# Designing a minibinder against RelE

The target is the addiction module toxin RelE from Treponema, or possibly one domain of it. The site poses a mixed chemical problem: an exposed loop of oily side chains sits among positively charged lysines. A binder has to cover the greasy surface while leaving the charges near water or a suitable partner.

Target sequence: MAKKREFHEDEFEKIRLIPEAAEEYKKLDGSIKIEVDKKLAKLDKNPFLGFPLGNKANMDLTGFYKLYACGKSVRIVYRLLTPEKVEIIEVWGIGKRENMEAYKDVDDRKN

Starting design, a 77-residue minibinder: SKEAAKILKILLEAFKKGKVSLVEVARVLNILARKSEENEKVSKKYEEEFEILEENDKDDEKIIEIIKELIKFEEEQ

A model of the two together, with the target as the first chain:
């Protein structure tokens, strides 16, 4: 049987998930995936809907943005490639809002 | 700040006249939010308004209200 839990990148113009974010997406419940997809669809049409991040708890997240899904229980962290044109919206993390771990994971992935 | 309030007033008039889209509104608000990064109180206000903007992205009257609220806030800073 075909799996229906995969991210459908071809349904988006600019959205790309890095491998680590794709793994986080796979682990989400199906209802959460639906809400994340809705939010990513909005972001695809307006890359500036997310709030810009900066220095946070000794992590420099400058250049990244955050957006919430599922009534603010899920955080999406992304950056914009070619900011003047915004050709690609690169998603670096998708996870629960409740702790700093999603921010720490993205900071670690910058290596 | 009075400078940010001036920018927001120009943005408001441009949006009302249909000269800028929500994408440009969001871009300008993003720039102002970034410039306010060192001031936690101001940055938090922008974060709150961004959440409202995203939830009401097809409601021009709500978008106008958000910009007006930020103007008021920036004039008080």
């Amino acid at each position: 049987m075909a799996k229906k839990r995969e991210f459908h990148e071809d349904e988006f113009e600019k959205i790309r998930l890095i491998p680590e974010a794709a793994e986080e997406y796979k682990k989400l419940d199906g209802s959460i995936k639906i809400e994340v997809d809705k939010k990513l669809a909005k972001l695809d049409k307006n890359p500036f809907l997310g709030f810009p991040l900066g220095n946070k708890a000794n992590m420099d997240l400058t250049g990244f943005y955050k957006l919430y899904a599922c009534g603010k229980s899920v955080r999406i962290v992304y950056r914009l490639l070619t900011p003047e044109k915004v050709e690609i919206i690169e998603v670096w993390g998708i996870g629960k809002r409740e702790n700093m771990e999603a921010y720490k994971d993205v900071d670690d992935r910058k290596n | 700040s009075k400078e940010a309030a001036k920018i927001l007033k120009i943005l408001l008039e441009a949006f009302k006249k249909g000269k800028v889209s929500l994408v440009e509104v969001a871009r300008v608000l993003n720039i102002l939010a970034r410039k306010s990064e060192e001031n936690e109180k101001v940055s938090k206000k922008y974060e709150e308004e961004f959440e409202i903007l995203e939830e009401n992205d097809k409601d021009d009257e709500k978008i106008i209200e958000i910009i007006k609220e930020l103007i008021k806030f920036e004039e008080e800073q």

The binder meets the site mainly with its second and third helices. All structures and binding effects here are computed predictions, and none is an experimental finding. Each trial starts from the best design so far and is compared with it.

## The two helices over the oily loop

Problem: True or false: Y46→E would cost the binder predicted affinity. Y46, on its third helix, only grazes target F51.

Solution: True. The predicted loss is large, and no reliable complex emerges. So light a contact does not explain this, though the tyrosine may support the binder's own fold.

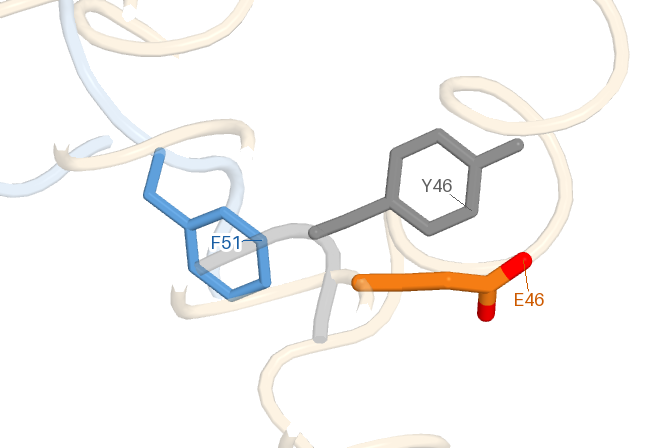
Y46→E laid onto the earlier pose near target F51, with the old side chain gray, the new one orange and the target blue. These views use one predicted model apiece and draw its polar contacts as dashes; some don't hold up in repeat predictions, and the text doesn't count them.

Problem: Is V23→A + Y46→I worth making? Binder V23, on the second helix, rests against target N46 and F48, while binder Y46 brushes target F51.

Solution: Probably not; binding is predicted to fall. A23 hardly reaches its partners, I46 remains marginal, and binder E47 stops packing against target K66. Shrinking the valine may loosen the fit, but either substitution could be responsible.

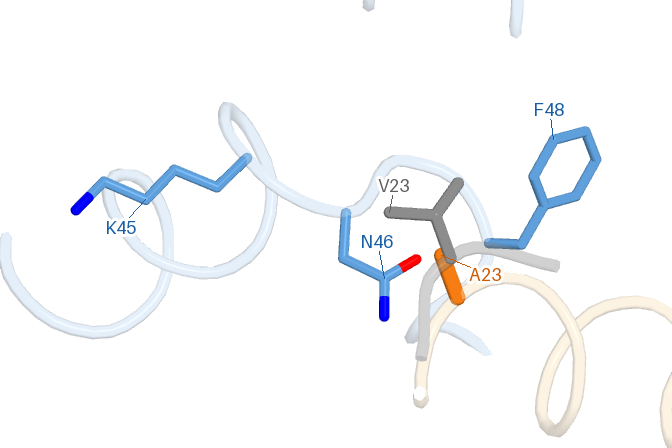
V23→A beside target K45, N46 and F48.

Problem: Does N30→F gain or lose predicted affinity? Binder N30, on the second helix, hydrogen bonds to the backbone of target F48 and G50 and lies against P52.

Solution: It loses affinity in the model. The ring contacts target F48, P52 and Y65 but cannot make those hydrogen bonds. Binder E54 gains a backbone bond to target Y68 and loses its salt bridge to K42, suggesting that the bulky ring shifts the fit.

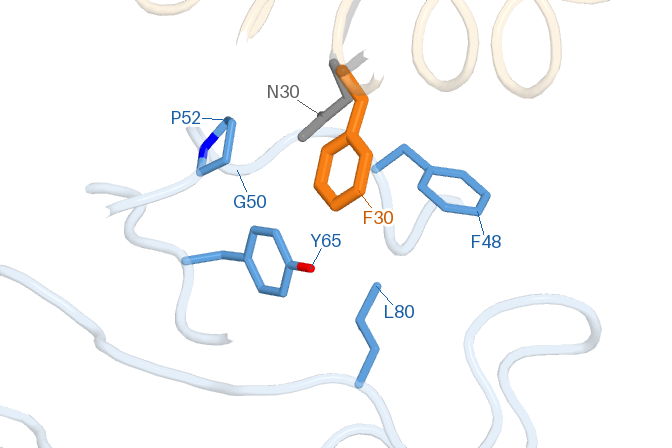
N30→F among target F48, G50, P52, Y65 and L80.

## The lysine rim and the loop beside it

Problem: True or false: D57→A would weaken predicted binding. D57, in a binder loop, forms a salt bridge with target K42.

Solution: True, binding is expected to drop. Alanine makes no lasting contact, and the backbone hydrogen bond from binder E54 to target K42 also disappears. The aspartate probably secures this edge of the interface.

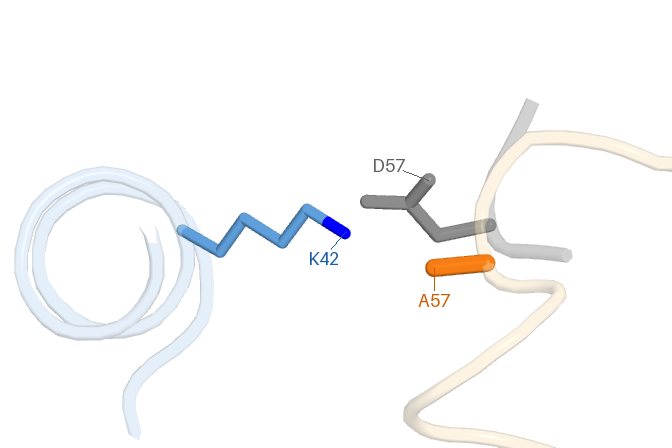
D57→A next to target K42.

Problem: Would A26→T + Y46→D pay off? Binder A26, on the second helix, sits against target F48, and binder Y46 skims target F51.

Solution: Probably not; a steep fall in binding is predicted, with no dependable pose. The result echoes Y46→E, so an acid at binder position 46 is suspect, but the threonine's share is unknown.

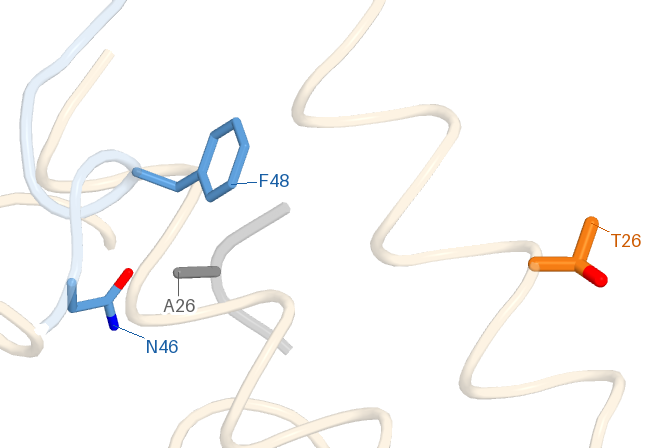
A26→T laid onto the earlier pose near target N46 and F48.

Problem: Which way does N30→R + E54→K move predicted affinity? Binder N30 bonds to the target loop's backbone. Binder E54, on the third helix, forms salt bridges with target K39 and K42 and packs against L49 and L67.

Solution: Sharply down, and the model finds no convincing complex. A lysine facing target lysines would plausibly be repelled, although the long arginine may also fit poorly.

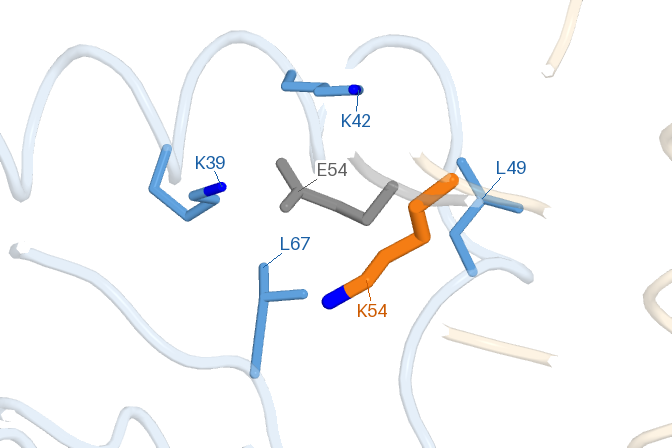
E54→K with target K39, K42, L49 and L67.

Problem: True or false: E47→I + E55→R would cost predicted binding. On the binder's third helix, E47 lies against target F51 and forms a salt bridge with K66, while E55 sits at the fringe of target K42 and K72.

Solution: True, the computed loss is large. I47 keeps the contact with target F51 but loses K66, and R55 only grazes target K42. Trading two acids for an oily and a basic residue probably suits this positive rim badly.

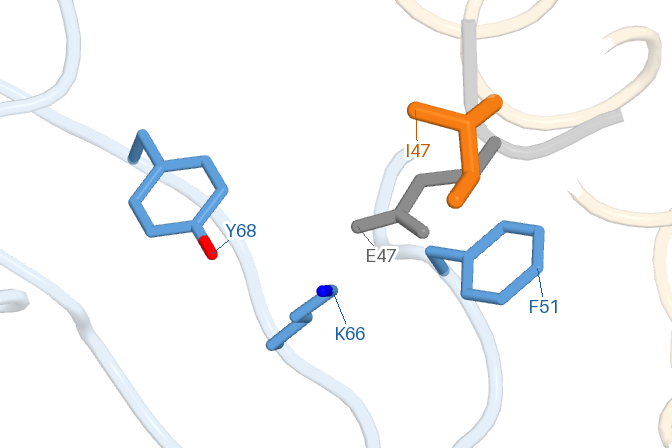
E47→I near target F51, K66 and Y68.

Problem: Is E47→V + D57→Q a useful move? Binder E47 pairs with target K66, and binder D57 with target K42.

Solution: Probably not; predicted binding falls a long way, leaving no trustworthy pose. Neither replacement can form a salt bridge, so the binder likely loses a tether on each side of the oily loop.

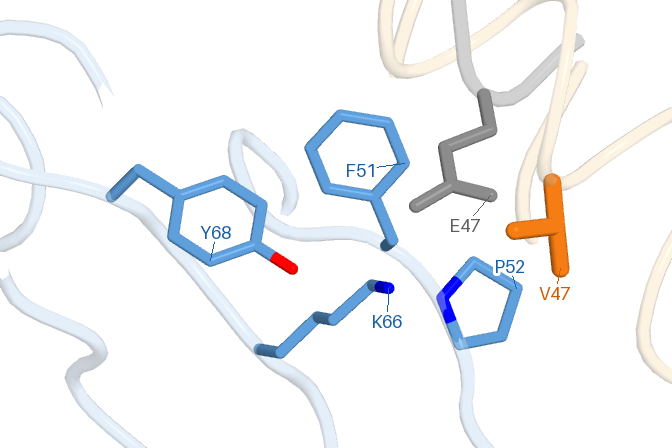
E47→V near target F51, P52, K66 and Y68.

## Around target F48 and F51

Problem: Does N30→T gain or lose affinity in the model? Binder N30 touches target P52 and hydrogen bonds to the backbone of F48 and G50.

Solution: It gains predicted affinity, and T30 is carried forward. Threonine packs against target F48 without the asparagine's hydrogen bonds, so those bonds appear dispensable. A compact, partly oily side chain may settle against the loop more easily than either asparagine or phenylalanine.

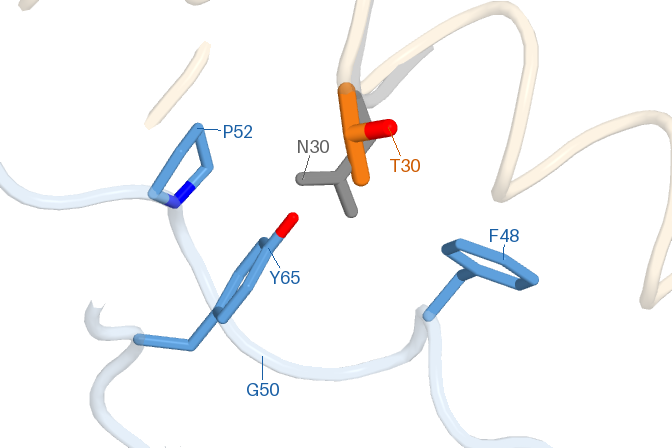
N30→T with target F48, G50, P52 and Y65.

Problem: True or false: A26→L + R27→H would reduce predicted binding. Both binder residues lean on target F48, and in this design R27 also hydrogen bonds to the backbone of target P83 and E84.

Solution: True, and the expected loss is large. L26 reaches target F48 and L49, but H27 retains only F48. Binder V23 leaves target F48, and binder E54 loses its salt bridge to target K42. Crowding by leucine and the shorter reach of histidine are both plausible causes.

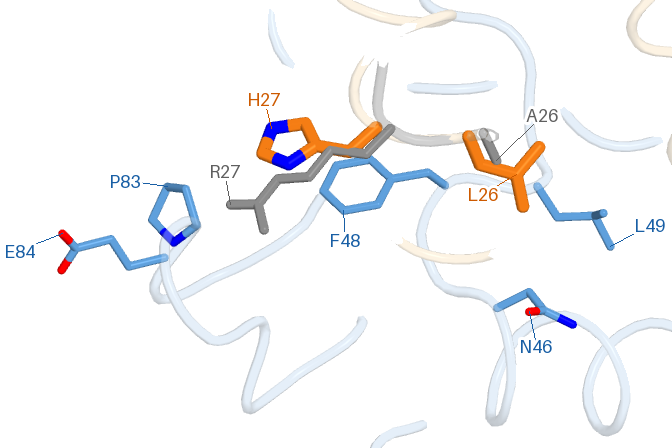
A26→L + R27→H among target N46, F48, L49, P83 and E84.

Problem: Is S43→L worth a try? Binder S43, on the third helix, makes only glancing contact with target F51.

Solution: Probably not; binding is predicted to drop heavily, and no credible pose is found. Leucine may need more room than there is, but the contacts do not settle the cause.

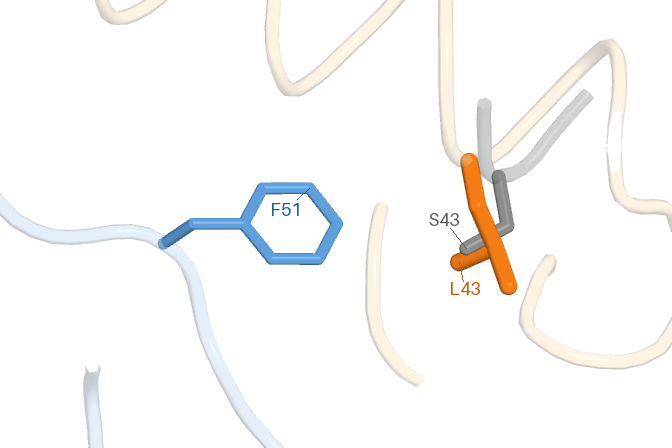
S43→L beside target F51.

## The third helix and its neighbours

Problem: Does A33→L + E54→I raise or lower predicted affinity? Binder A33, on the second helix, rests on target P52. Binder E54 pairs with target K39 and K42 and touches L49.

Solution: It lowers it greatly, with no reliable complex modelled. Isoleucine offers the lysines no polar partner, and leucine may crowd the proline. The two effects cannot be separated here.

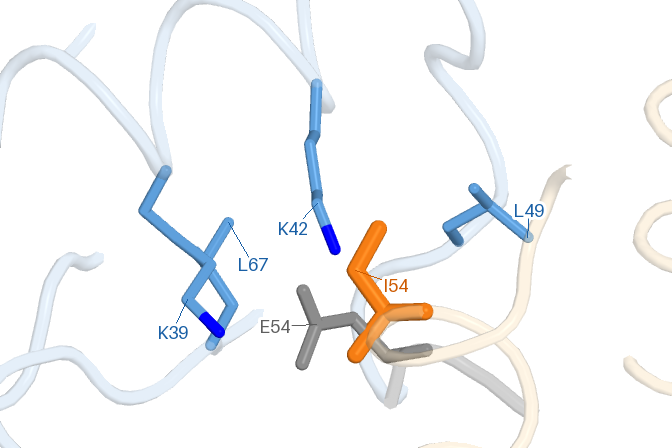
E54→I with target K39, K42, L49 and L67.

Problem: True or false: A26→S + E51→Y would cost predicted binding. Binder A26 touches target F48, and binder E51, on the third helix, forms a salt bridge with target K72.

Solution: False; the model predicts a gain, and both substitutions join T30 in the best design so far. S26 keeps target F48 and adds a hydrogen bond to N46, while Y51 spreads across target Y68, G71 and K72. Binder E55 now pairs with target K39 and binder E54 bonds to the backbone of target Y68, though binder V23 and R27 shed some contacts. The small hydroxyl and the broad ring could each contribute.

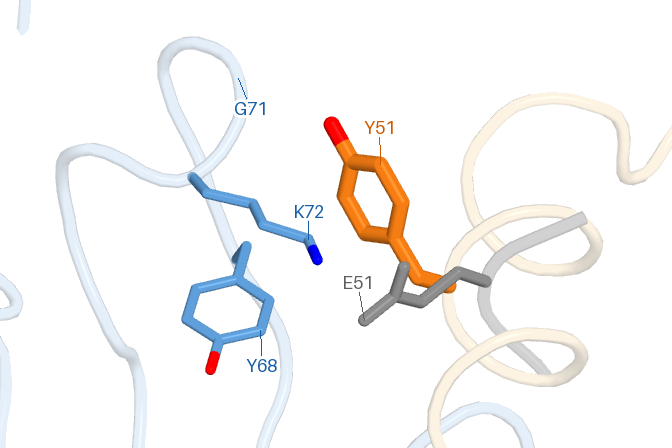
E51→Y against target Y68, G71 and K72.

Problem: Would F50→Q + E54→R be worthwhile? Binder F50, on the third helix, covers target G50, F51 and P52. Binder E54 pairs with target K39, packs against L49 and L67, and bonds to the backbone of Y68.

Solution: Probably not; a large loss of binding is predicted. Q50 scarcely meets the loop, and R54, despite bonding to the backbone of target L49, brings positive charge close to K39. Binder Y51 also slips off target Y68 and G71. Lost packing and repulsion may both matter.

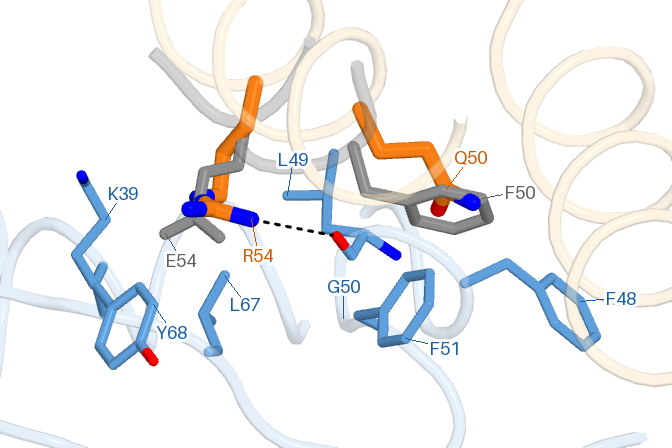
F50→Q + E54→R among target K39, F48, L49, G50, F51, L67 and Y68.

Problem: Does L53→I gain or lose predicted affinity? Binder L53, on the third helix, just brushes target L49.

Solution: Neither; computed affinity is about the same, and L53 stays. Isoleucine makes the same faint contact, as might be expected of a similar oily residue at the margin.

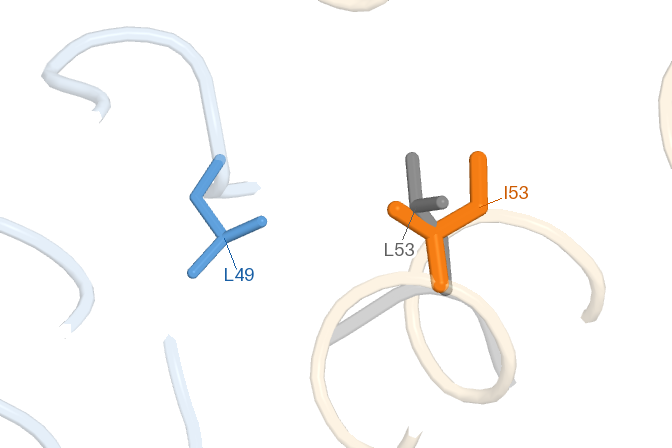
L53→I beside target L49.

Problem: True or false: E54→Q would weaken predicted binding. Binder E54 has a salt bridge to target K39 and backbone-mediated hydrogen bonds with K42 and Y68.

Solution: False; predicted binding is roughly retained, and the design keeps E54. Glutamine loses the salt bridge but preserves those hydrogen bonds and packs against target L67 and Y68. Shape and hydrogen bonding may matter more here than negative charge.

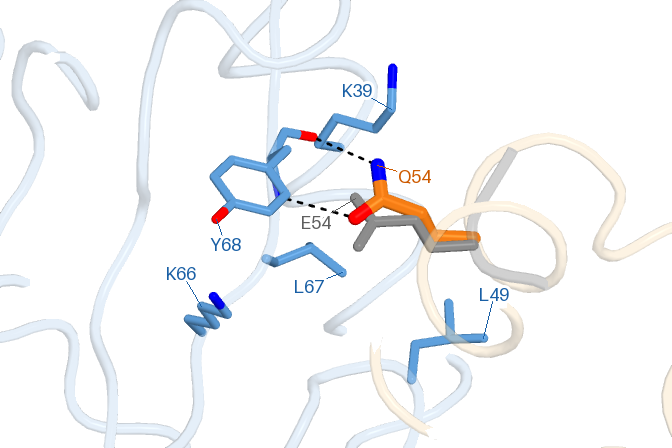
E54→Q with target K39, L49, K66, L67 and Y68.

Problem: Is E54→R worth making on its own? Binder E54 lies against target L49 and L67, paired with K39.

Solution: Probably not; predicted binding plunges, and no dependable pose remains. Arginine is thus damaging even with binder F50 intact. Since neutral glutamine is tolerated, the likely trouble is added length and positive charge near the target's lysines.

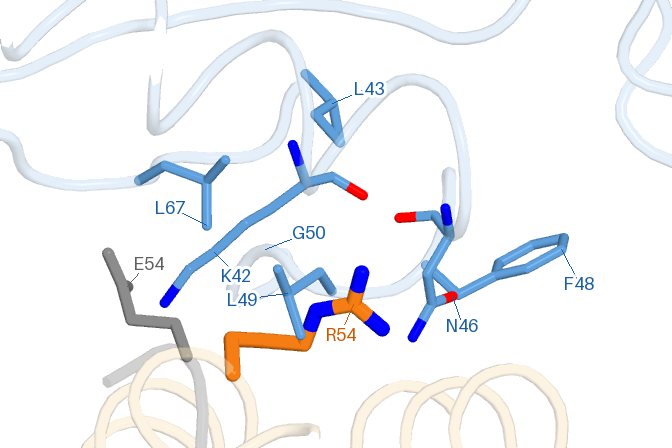
E54→R laid onto the earlier pose among target K42, L43, N46, F48, L49, G50 and L67.

## The second helix at target N46

Problem: Does S26→Y gain or lose predicted affinity? Binder S26 hydrogen bonds to target N46 and touches F48.

Solution: It loses a great deal in the model. Tyrosine contacts target N46, F48 and L49 but lacks the hydrogen bond. Binder E54 regains its salt bridge to target K42 yet leaves L67, and binder Y51 loses target Y68 and G71. The ring probably wedges the binder out of position.

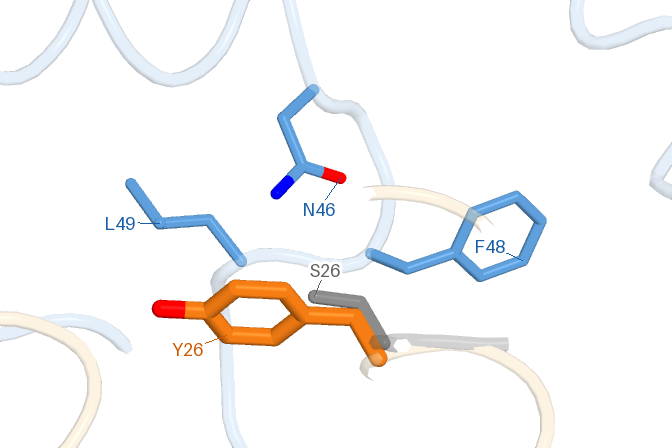
S26→Y against target N46, F48 and L49.

## What this target wants

The best design overall carries A26→S + N30→T + E51→Y. It is predicted to bind far better than the start, with a confidently modelled interface.

Final sequence: SKEAAKILKILLEAFKKGKVSLVEVSRVLTILARKSEENEKVSKKYEEEFYILEENDKDDEKIIEIIKELIKFEEEQ

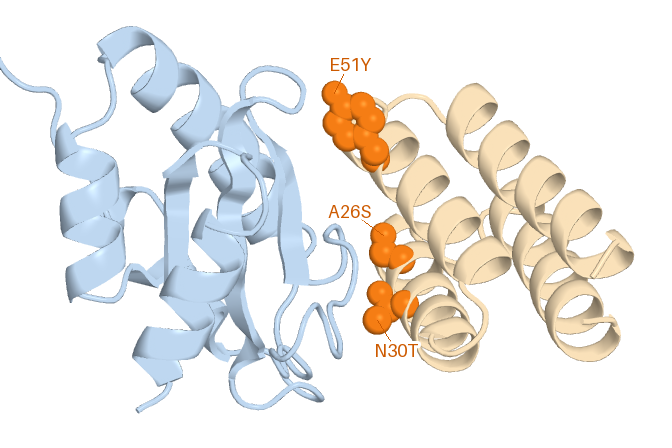
The final complex, with the target pale blue, the binder pale orange and the side chains that differ from the start as orange spheres.

The predictions favor compact side chains where the binder's second helix meets the target's oily loop: serine at 26, reaching target N46 and F48, and threonine at 30, which in the final complex joins binder A33 against target P52. On the third helix, the favored design uses aromatics, with F50 over target G50, F51 and P52, and Y51 across target Y68, G71 and K72. Positions 26 and 51 improve as a pair, so their separate value is unknown.

Along the rim, the predictions favor acids at binder 47 and 57, facing target K66 and K42, with the clearer evidence for D57. Binder 54 needs a polar side chain that can bond to the backbone of target Y68, and glutamate and glutamine serve about equally.

They argue against bulky rings at binder 26 and 30, positive charge at 54, leucine at 43 and an acid at 46. Those last two positions hardly touch the target, so a faint contact is no guarantee that a residue is free to change.